The target was an RNA methyltransferase from Bacteroidota. Its site was a surface of strands and loops, with methionine and phenylalanine side chains bordered by lysines and arginines.

Target sequence: MAFDSYQLERITQVLKARKVPFLAKSMMGGQVVIVDDKMLLGLDQDKNTKENRLMARIGEEAFSEAIKKPGCRLMDFTGRPMKGFVYVYPEGFDLDTDLEHWIDLALAFNPKAKKSKK

Starting minibinder, 70 residues: SRPRRIVRQFLRFLAGQPYRGVTFGQLMRRFLRRIGLTPLDFDDPEDSELFGLMLDAYIAWGDREEALAQ

The two are predicted to dock like this:
Amino acid sequence: MAFDSYQLERITQVLKARKVPFLAKSMMGGQVVIVDDKMLLGLDQDKNTKENRLMARIGEEAFSEAIKKPGCRLMDFTGRPMKGFVYVYPEGFDLDTDLEHWIDLALAFNPKAKKSKK
Amino acid sequence: SRPRRIVRQFLRFLAGQPYRGVTFGQLMRRFLRRIGLTPLDFDDPEDSELFGLMLDAYIAWGDREEALAQ
């Protein structure tokens, strides 16, 4: 898998502007952006279409409205919908304001997410 | 708690797995089958929390494996 470094730069520039500490790492065949030791966003390419896509951890409260947005799709990673996570395709993040919306949703959820390590 | 216990089991499972050439989904499916769980029902908030914890643990494991390979 691969990722578009321009899209990663768009994401990191928003986080820098909001003064949010983060790490970006190669993982899962793409990139993951980590905030507070938890994944905030993932970035990769759809294997079939080669489109860039985001994986956004937004939590269940935001999920039902998020899934109605253009370009937003269910993440069916284990054979069942992941109600706290969505994939977002280019229709949903090509505009800067739309990308910022997804980042803001993920940032709002991030402090609520449980850490995997103690 | 049940989610944290499962994550600890997952980390022990990961220690015996190849770092490269395998995806998180493949590893998670292998693990769930080994411990006898059916596919998670992500309509349940506890299952969504578990997935997030497993994903974060996998990322931390991969980071550590990458550092050891240096």
């Amino acid at each position: 898998m691969a990722f578009d470094s321009y899209q990663l730069e768009r994401i990191t520039q928003v986080l820098k502007a909001r003064k949010v500490p983060f790490l970006a790492k190669s993982m899962m065949g793409g990139q993951v952006v980590i905030v507070d030791d938890k994944m905030l966003l993932g970035l990769d390419q759809d294997k079939n279409t080669k489109e860039n896509r985001l994986m956004a951890r937004i939590g269940e409260e935001a999920f039902s409205e998020a899934i109605k947005k253009p370009g937003c799709r269910l993440m069916d990673f284990t054979g069942r919908p992941m109600k706290g996570f969505v994939y977002v395709y280019p229709e949903g993040f090509d505009l800067d304001t739309d990308l910022e919306h997804w980042i803001d949703l993920a940032l709002a959820f991030n402090p609520k997410a449980k850490k995997s390590k103690k | 708690s049940r989610p944290r216990r499962i994550v600890r089991q997952f980390l022990r499972f990961l220690a015996g797995q190849p770092y490269r050439g395998v995806t998180f989904g493949q590893l998670m499916r292998r693990f769930l089958r080994r411990i006898g769980l059916t596919p998670l029902d992500f309509d349940d908030p506890e299952d969504s929390e578990l997935f997030g914890l497993m994903l974060d643990a996998y990322i931390a494991w991969g980071d550590r494996e990458e550092a050891l390979a240096q």

The binder's third helix lay across target Met27, Met28, Met39, Arg57 and Phe85, while its second helix and the following loop met the stretch from target Phe77 to Lys83. All structures and outcomes described here were model predictions, untested by experiment. Each round altered the incumbent, the best binder so far.

Round 1 put arginine in place of Leu11, a first-helix residue with no steady target contact. The variant ranked worse and could not be placed reliably on the target. The contacts did not explain why.

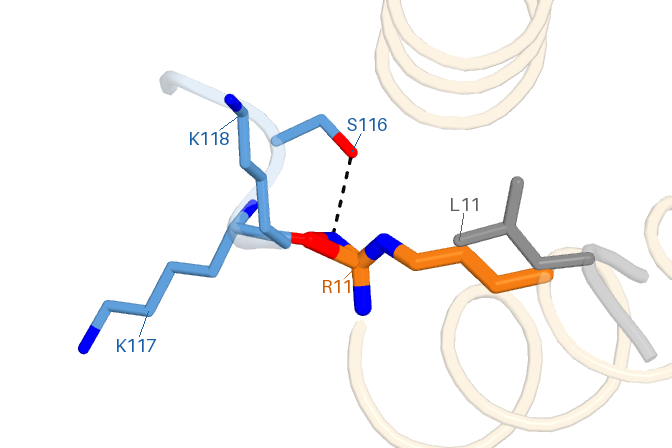
Arginine (orange) in place of Leu11 (gray), with target Ser116, Lys117 and Lys118 (blue). Dashes in these pictures mark polar contacts in a single prediction; the text counts only contacts that most of the models share.

Round 2 tried aspartate in place of Leu40, a loop residue whose backbone hydrogen-bonded to target Arg80. The ranking hardly moved, and the incumbent stayed. Asp40 formed a salt bridge with that arginine, a gain possibly offset by lost packing between binder Met28 and target Phe77.

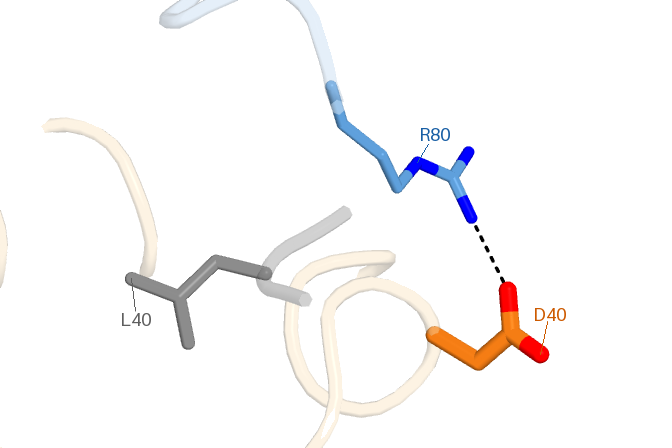
Aspartate in place of Leu40 beside target Arg80, with the old binder laid onto the new pose.

In round 3, threonine stood in place of Ile59, which packed from the third helix against target Met27, Val32 and Met39. This design ranked worse. No dependable pose emerged, and a smaller, more polar side chain probably suited the hydrophobic patch less well.

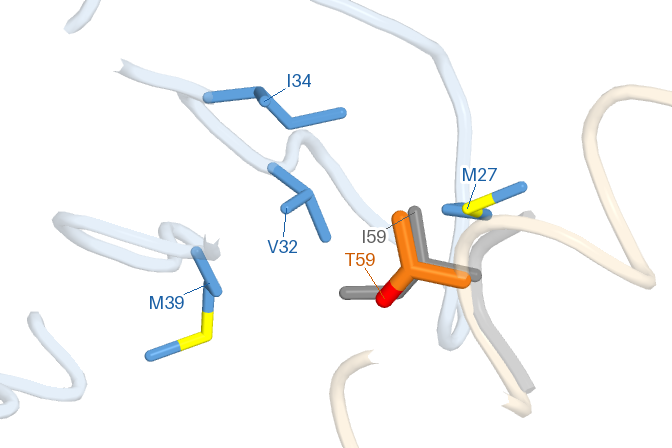
Threonine in place of Ile59, with target Met27, Val32, Ile34 and Met39.

Round 4 put leucine in place of Asp47, a third-helix residue without a steady partner on the target. The variant was predicted to bind more tightly and became the incumbent. Leu47 also lacked a steady contact, although binder Leu40 now packed against target Arg80. The benefit may have been indirect, since leucine favors a helix more than aspartate does.

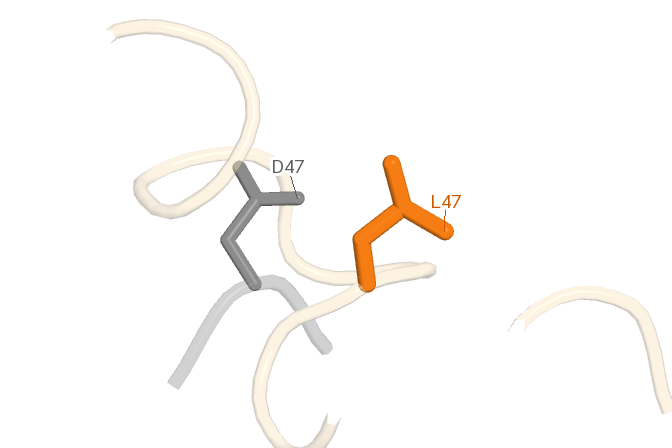
Leucine in place of Asp47, with the old binder laid onto the new pose and no target residue near enough to draw.

Round 5 tested methionine in place of Ile59, which now touched target Met27, Ile34 and Met39. The result ranked far worse, and its position on the target was uncertain. Hydrophobicity alone seemed insufficient, perhaps because flexible methionine lacks the compact, branched shape of isoleucine.

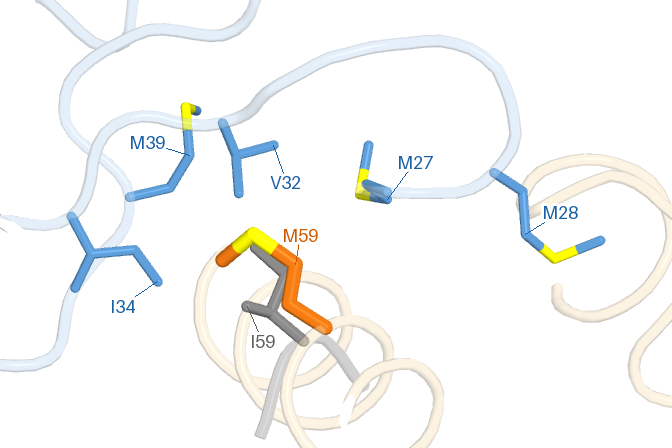
Methionine in place of Ile59, with target Met27, Val32, Ile34 and Met39.

Round 6 combined asparagine in place of Leu53 with tyrosine in place of Ile59. The third-helix leucine had rested on target Lys114 and Ser116, and the isoleucine on the same hydrophobic patch. The pair ranked worse. Asn53 only grazed the target, while Tyr59 packed against target Met27, Val32 and Met39. Either lost leucine packing or the ring's bulk could have been responsible.

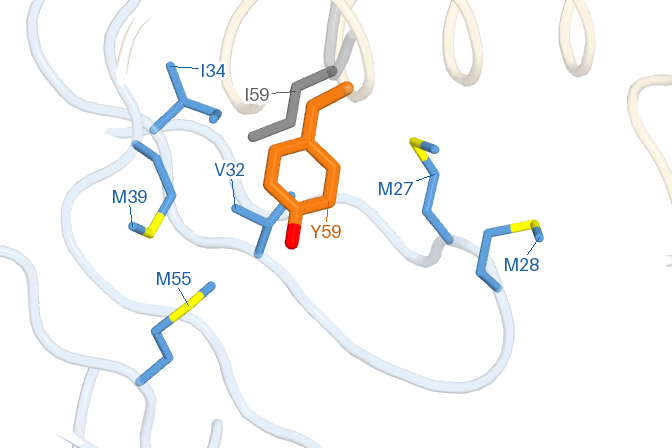
Tyrosine in place of Ile59, with target Met27, Val32, Ile34 and Met39.

Round 7 put tyrosine in place of both Arg29 and Glu49. From the second helix, Arg29 had hydrogen-bonded to the backbone of target Phe77 and Thr78 and packed against the latter; Glu49, in the third, had touched target Lys114. Predicted binding was weaker. The tyrosines retained the packing, but the hydrogen bonds disappeared, as did a negative charge near the lysine. Either loss may have mattered.

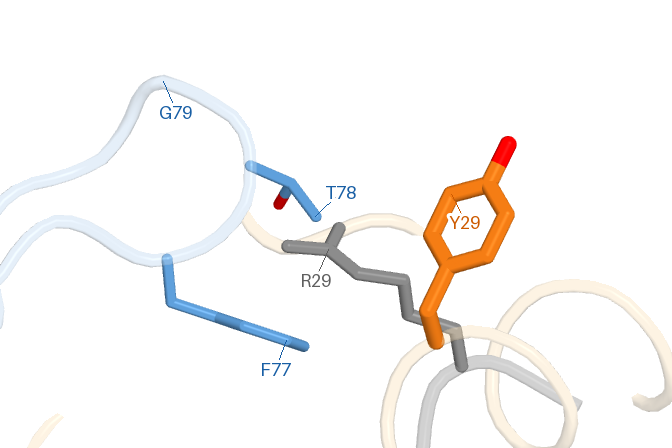
Tyrosine in place of Arg29, with target Phe77, Thr78 and Gly79.

Round 8 introduced tyrosine in place of loop residue Phe42 and lysine in place of Glu49, which had contacted target Met82 and Lys114, respectively. The design ranked far worse. Tyr42 made a backbone hydrogen bond to target Arg80 but lacked the methionine contact, and Lys49 scarcely reached target Lys114. Lost packing and repulsion between lysines were both plausible causes.

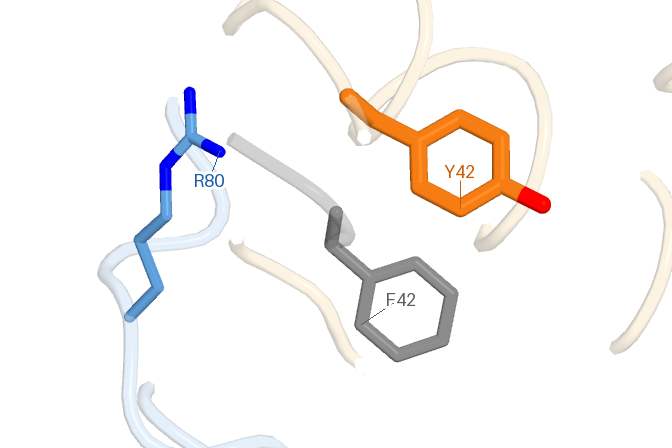
Tyrosine in place of Phe42 beside target Arg80, with the old binder laid onto the new pose.

Round 9 paired tryptophan in place of Asp43 with serine in place of Leu53. The loop aspartate had formed a salt bridge with target Arg80, and the leucine had lain against target Lys114 and Ser116. This variant ranked far worse, with no reliable pose. It gave up both a complementary charge and a nonpolar surface, whose effects could not be separated.

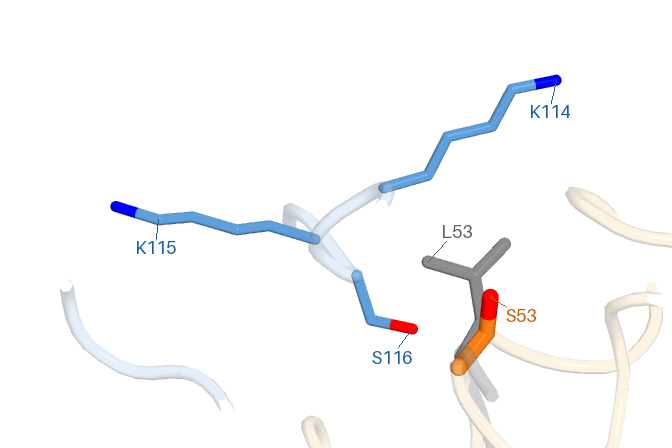
Serine in place of Leu53, with target Lys114, Lys115 and Ser116.

Round 10 brought together arginine in place of Leu11, still without a steady contact, and aspartate in place of Leu40, which packed against target Arg80. The combination ranked better and was carried forward. Arg11 hydrogen-bonded to target Ser116, Asp40 formed a salt bridge with target Arg80, and the backbones of binder Pro39 and Phe42 also bonded to that arginine. Neither substitution had helped alone in the starting design, so their value apparently depended on each other or on binder Leu47.

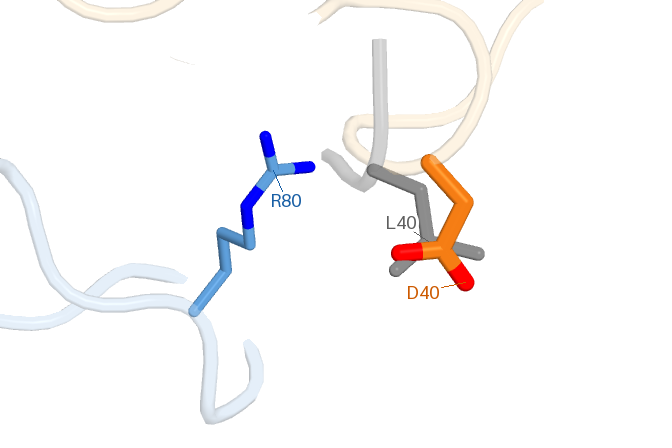
Aspartate in place of Leu40, with target Arg80.

Round 11 put phenylalanine in place of Tyr19, a loop residue that brushed target Met27, and glutamate in place of Asp56. From the third helix, Asp56 had engaged three target residues, packing against Lys38, hydrogen-bonding to the Met39 backbone and forming a salt bridge with Arg57. The variant ranked far worse and had no well-defined placement. Glutamate's extra length may have disrupted this network, although the loss of the tyrosine hydroxyl could also have contributed.

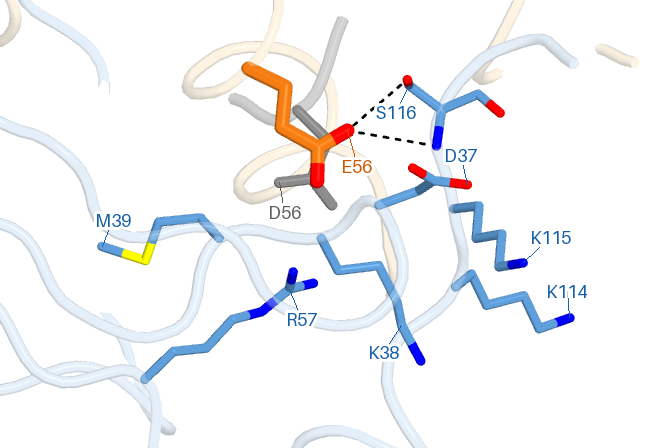
Glutamate in place of Asp56, with target Lys38, Met39 and Arg57.

Round 12 tried serine in place of Arg29, then resting on target Phe77, with glycine in place of Asp56, which held the same network. The pair was predicted to bind far more weakly. Both new residues made only marginal contact, and the aspartate's links to target Lys38, Met39 and Arg57 were gone. That loss offered a likely explanation, though this round did not isolate it.

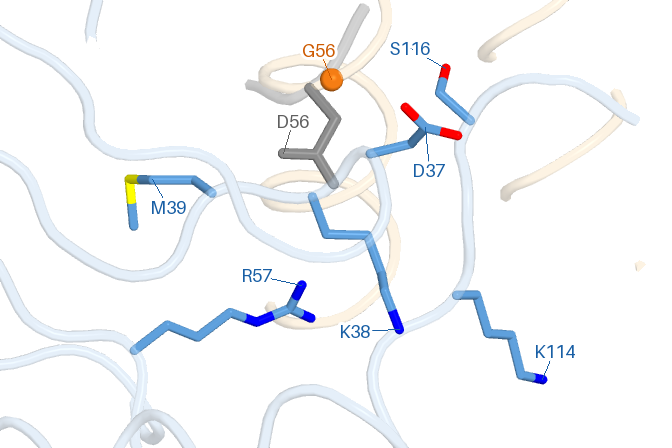
Glycine in place of Asp56, with target Lys38, Met39, Arg57 and Ser116.

Round 13 put isoleucine in place of Phe51, whose ring reached from the third helix to target Met75, Met82 and Phe85. The substitution ranked far worse. Ile51 kept the latter two partners but lost Met75, and the salt bridge between binder Asp40 and target Arg80 also disappeared. This patch appeared to need the reach and flat face of an aromatic ring.

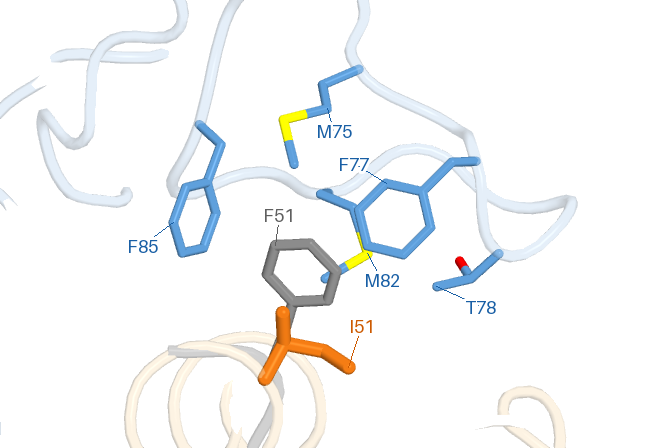
Isoleucine in place of Phe51, with target Met75, Phe77, Met82 and Phe85.

In round 14, tyrosine stood in place of Leu55, a third-helix residue seated against target Met28 and Met39. Much weaker binding was predicted. Tyr55 touched target Met39 and Met55, while both it and binder Tyr58 lost hold of target Met28. The larger, hydroxyl-bearing ring probably fitted poorly among the methionines.

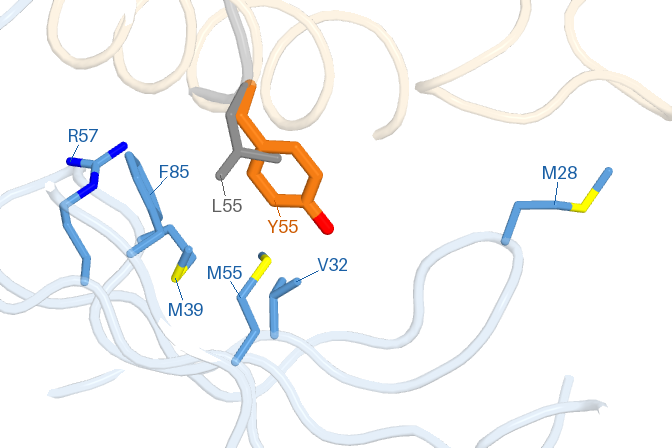
Tyrosine in place of Leu55, with target Met28, Met39 and Met55.

Round 15 combined serine in place of Arg4 with valine in place of Gly62. The first-helix arginine had hydrogen-bonded to the backbone of target Lys115, and the third-helix glycine had hardly reached target Met27. The design ranked better and became the incumbent. Ser4 made no steady contact, whereas Val62 packed against target Met27; binder Pro45 and Ser48 also gained contacts with target Glu60 and Gly84, respectively. Added hydrophobic packing may have helped, but neither substitution was tested alone.

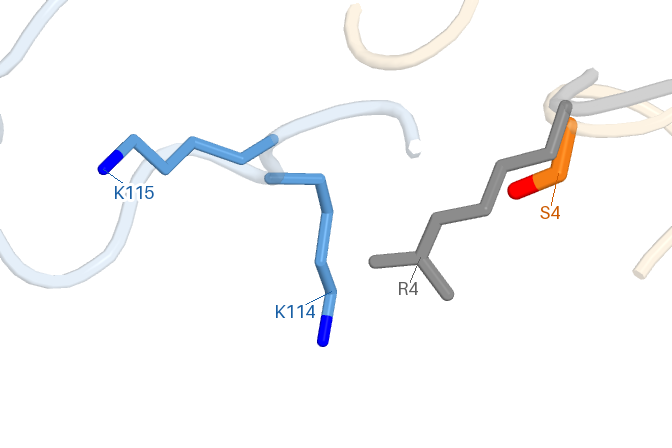
Serine in place of Arg4, with target Lys114 and Lys115.

Round 16 tested glutamine in place of Ile59, by then in contact with target Met27, Val32, Ile34 and Met39. It ranked far worse. Gln59 retained only the first two partners, and binder Val62 lost its packing against target Met27. Together with the threonine and methionine variants, this suggested a need for both nonpolar character and a closely matched shape.

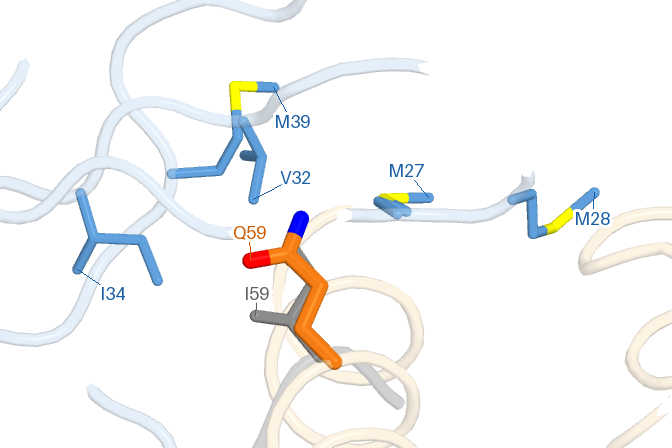
Glutamine in place of Ile59, with target Met27, Val32, Ile34 and Met39.

Round 17 made a single substitution, serine in place of Arg29, which lay against target Phe77 and Thr78. The variant ranked about the same, and the incumbent was retained. Ser29 only skimmed those residues, so the arginine's packing seemed dispensable. By inference, the drop in round 12 came mainly from losing binder Asp56, although the incumbent had since changed.

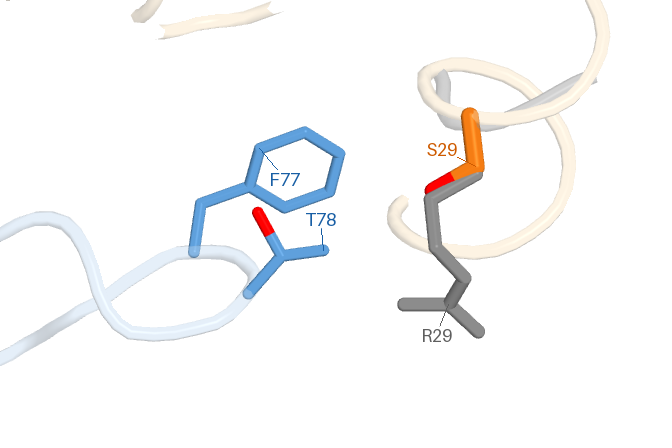
Serine in place of Arg29, with target Phe77 and Thr78.

Round 18 put tryptophan in place of Gly52, where the third helix lightly touched target Arg57 and Phe85. The design ranked far worse, and no trustworthy pose was obtained. Glycine probably let the helix approach the target closely, leaving no room for a bulky ring.

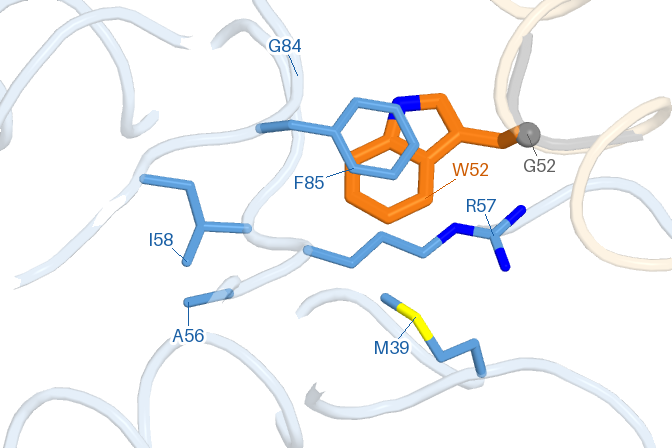
Tryptophan in place of Gly52 near target Met39, Arg57 and Phe85, with the variant laid onto the earlier design's pose.

The best design overall was the incumbent from round 15, which ranked far better than the start. It carried Ser4, Arg11, Asp40, Leu47 and Val62, and its interface was predicted with confidence.

Final sequence: SRPSRIVRQFRRFLAGQPYRGVTFGQLMRRFLRRIGLTPDDFDDPELSELFGLMLDAYIAWVDREEALAQ

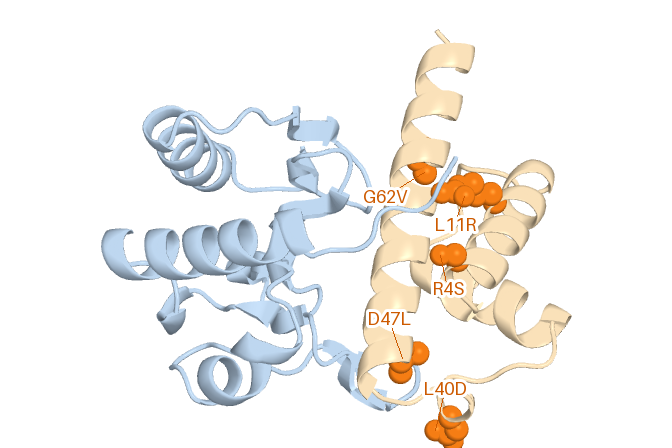
The whole final complex, with the target pale blue, the binder pale orange and side chains that differ from the start as orange spheres.

Against this target, the predictions favored a third helix with closely fitted hydrophobic side chains: aromatic Phe51 against target Met75, Met82 and Phe85; aliphatic Leu55 against target Met28 and Met39; and branched Ile59 against target Met27, Val32, Ile34 and Met39. They also favored keeping binder position 52 tiny. Evidence from paired substitutions supported a short acidic side chain at binder position 56 for target Arg57 and the Met39 backbone and, less firmly, Leu53 along target Lys114 to Ser116 and Val62 against target Met27.

Around this core, the preferred binder offered target Arg80 acidic side chains and backbone hydrogen bonds, set Leu47 against target Arg80 and Met82, and reached target Ser116 with Arg11, while its own position 29 tolerated serine. The predictions argued against bulky rings at binder positions 52 and 55, loss of the ring at 51, polar or flexible replacements at 59 and, probably, lengthening or removing the acidic side chain at 56.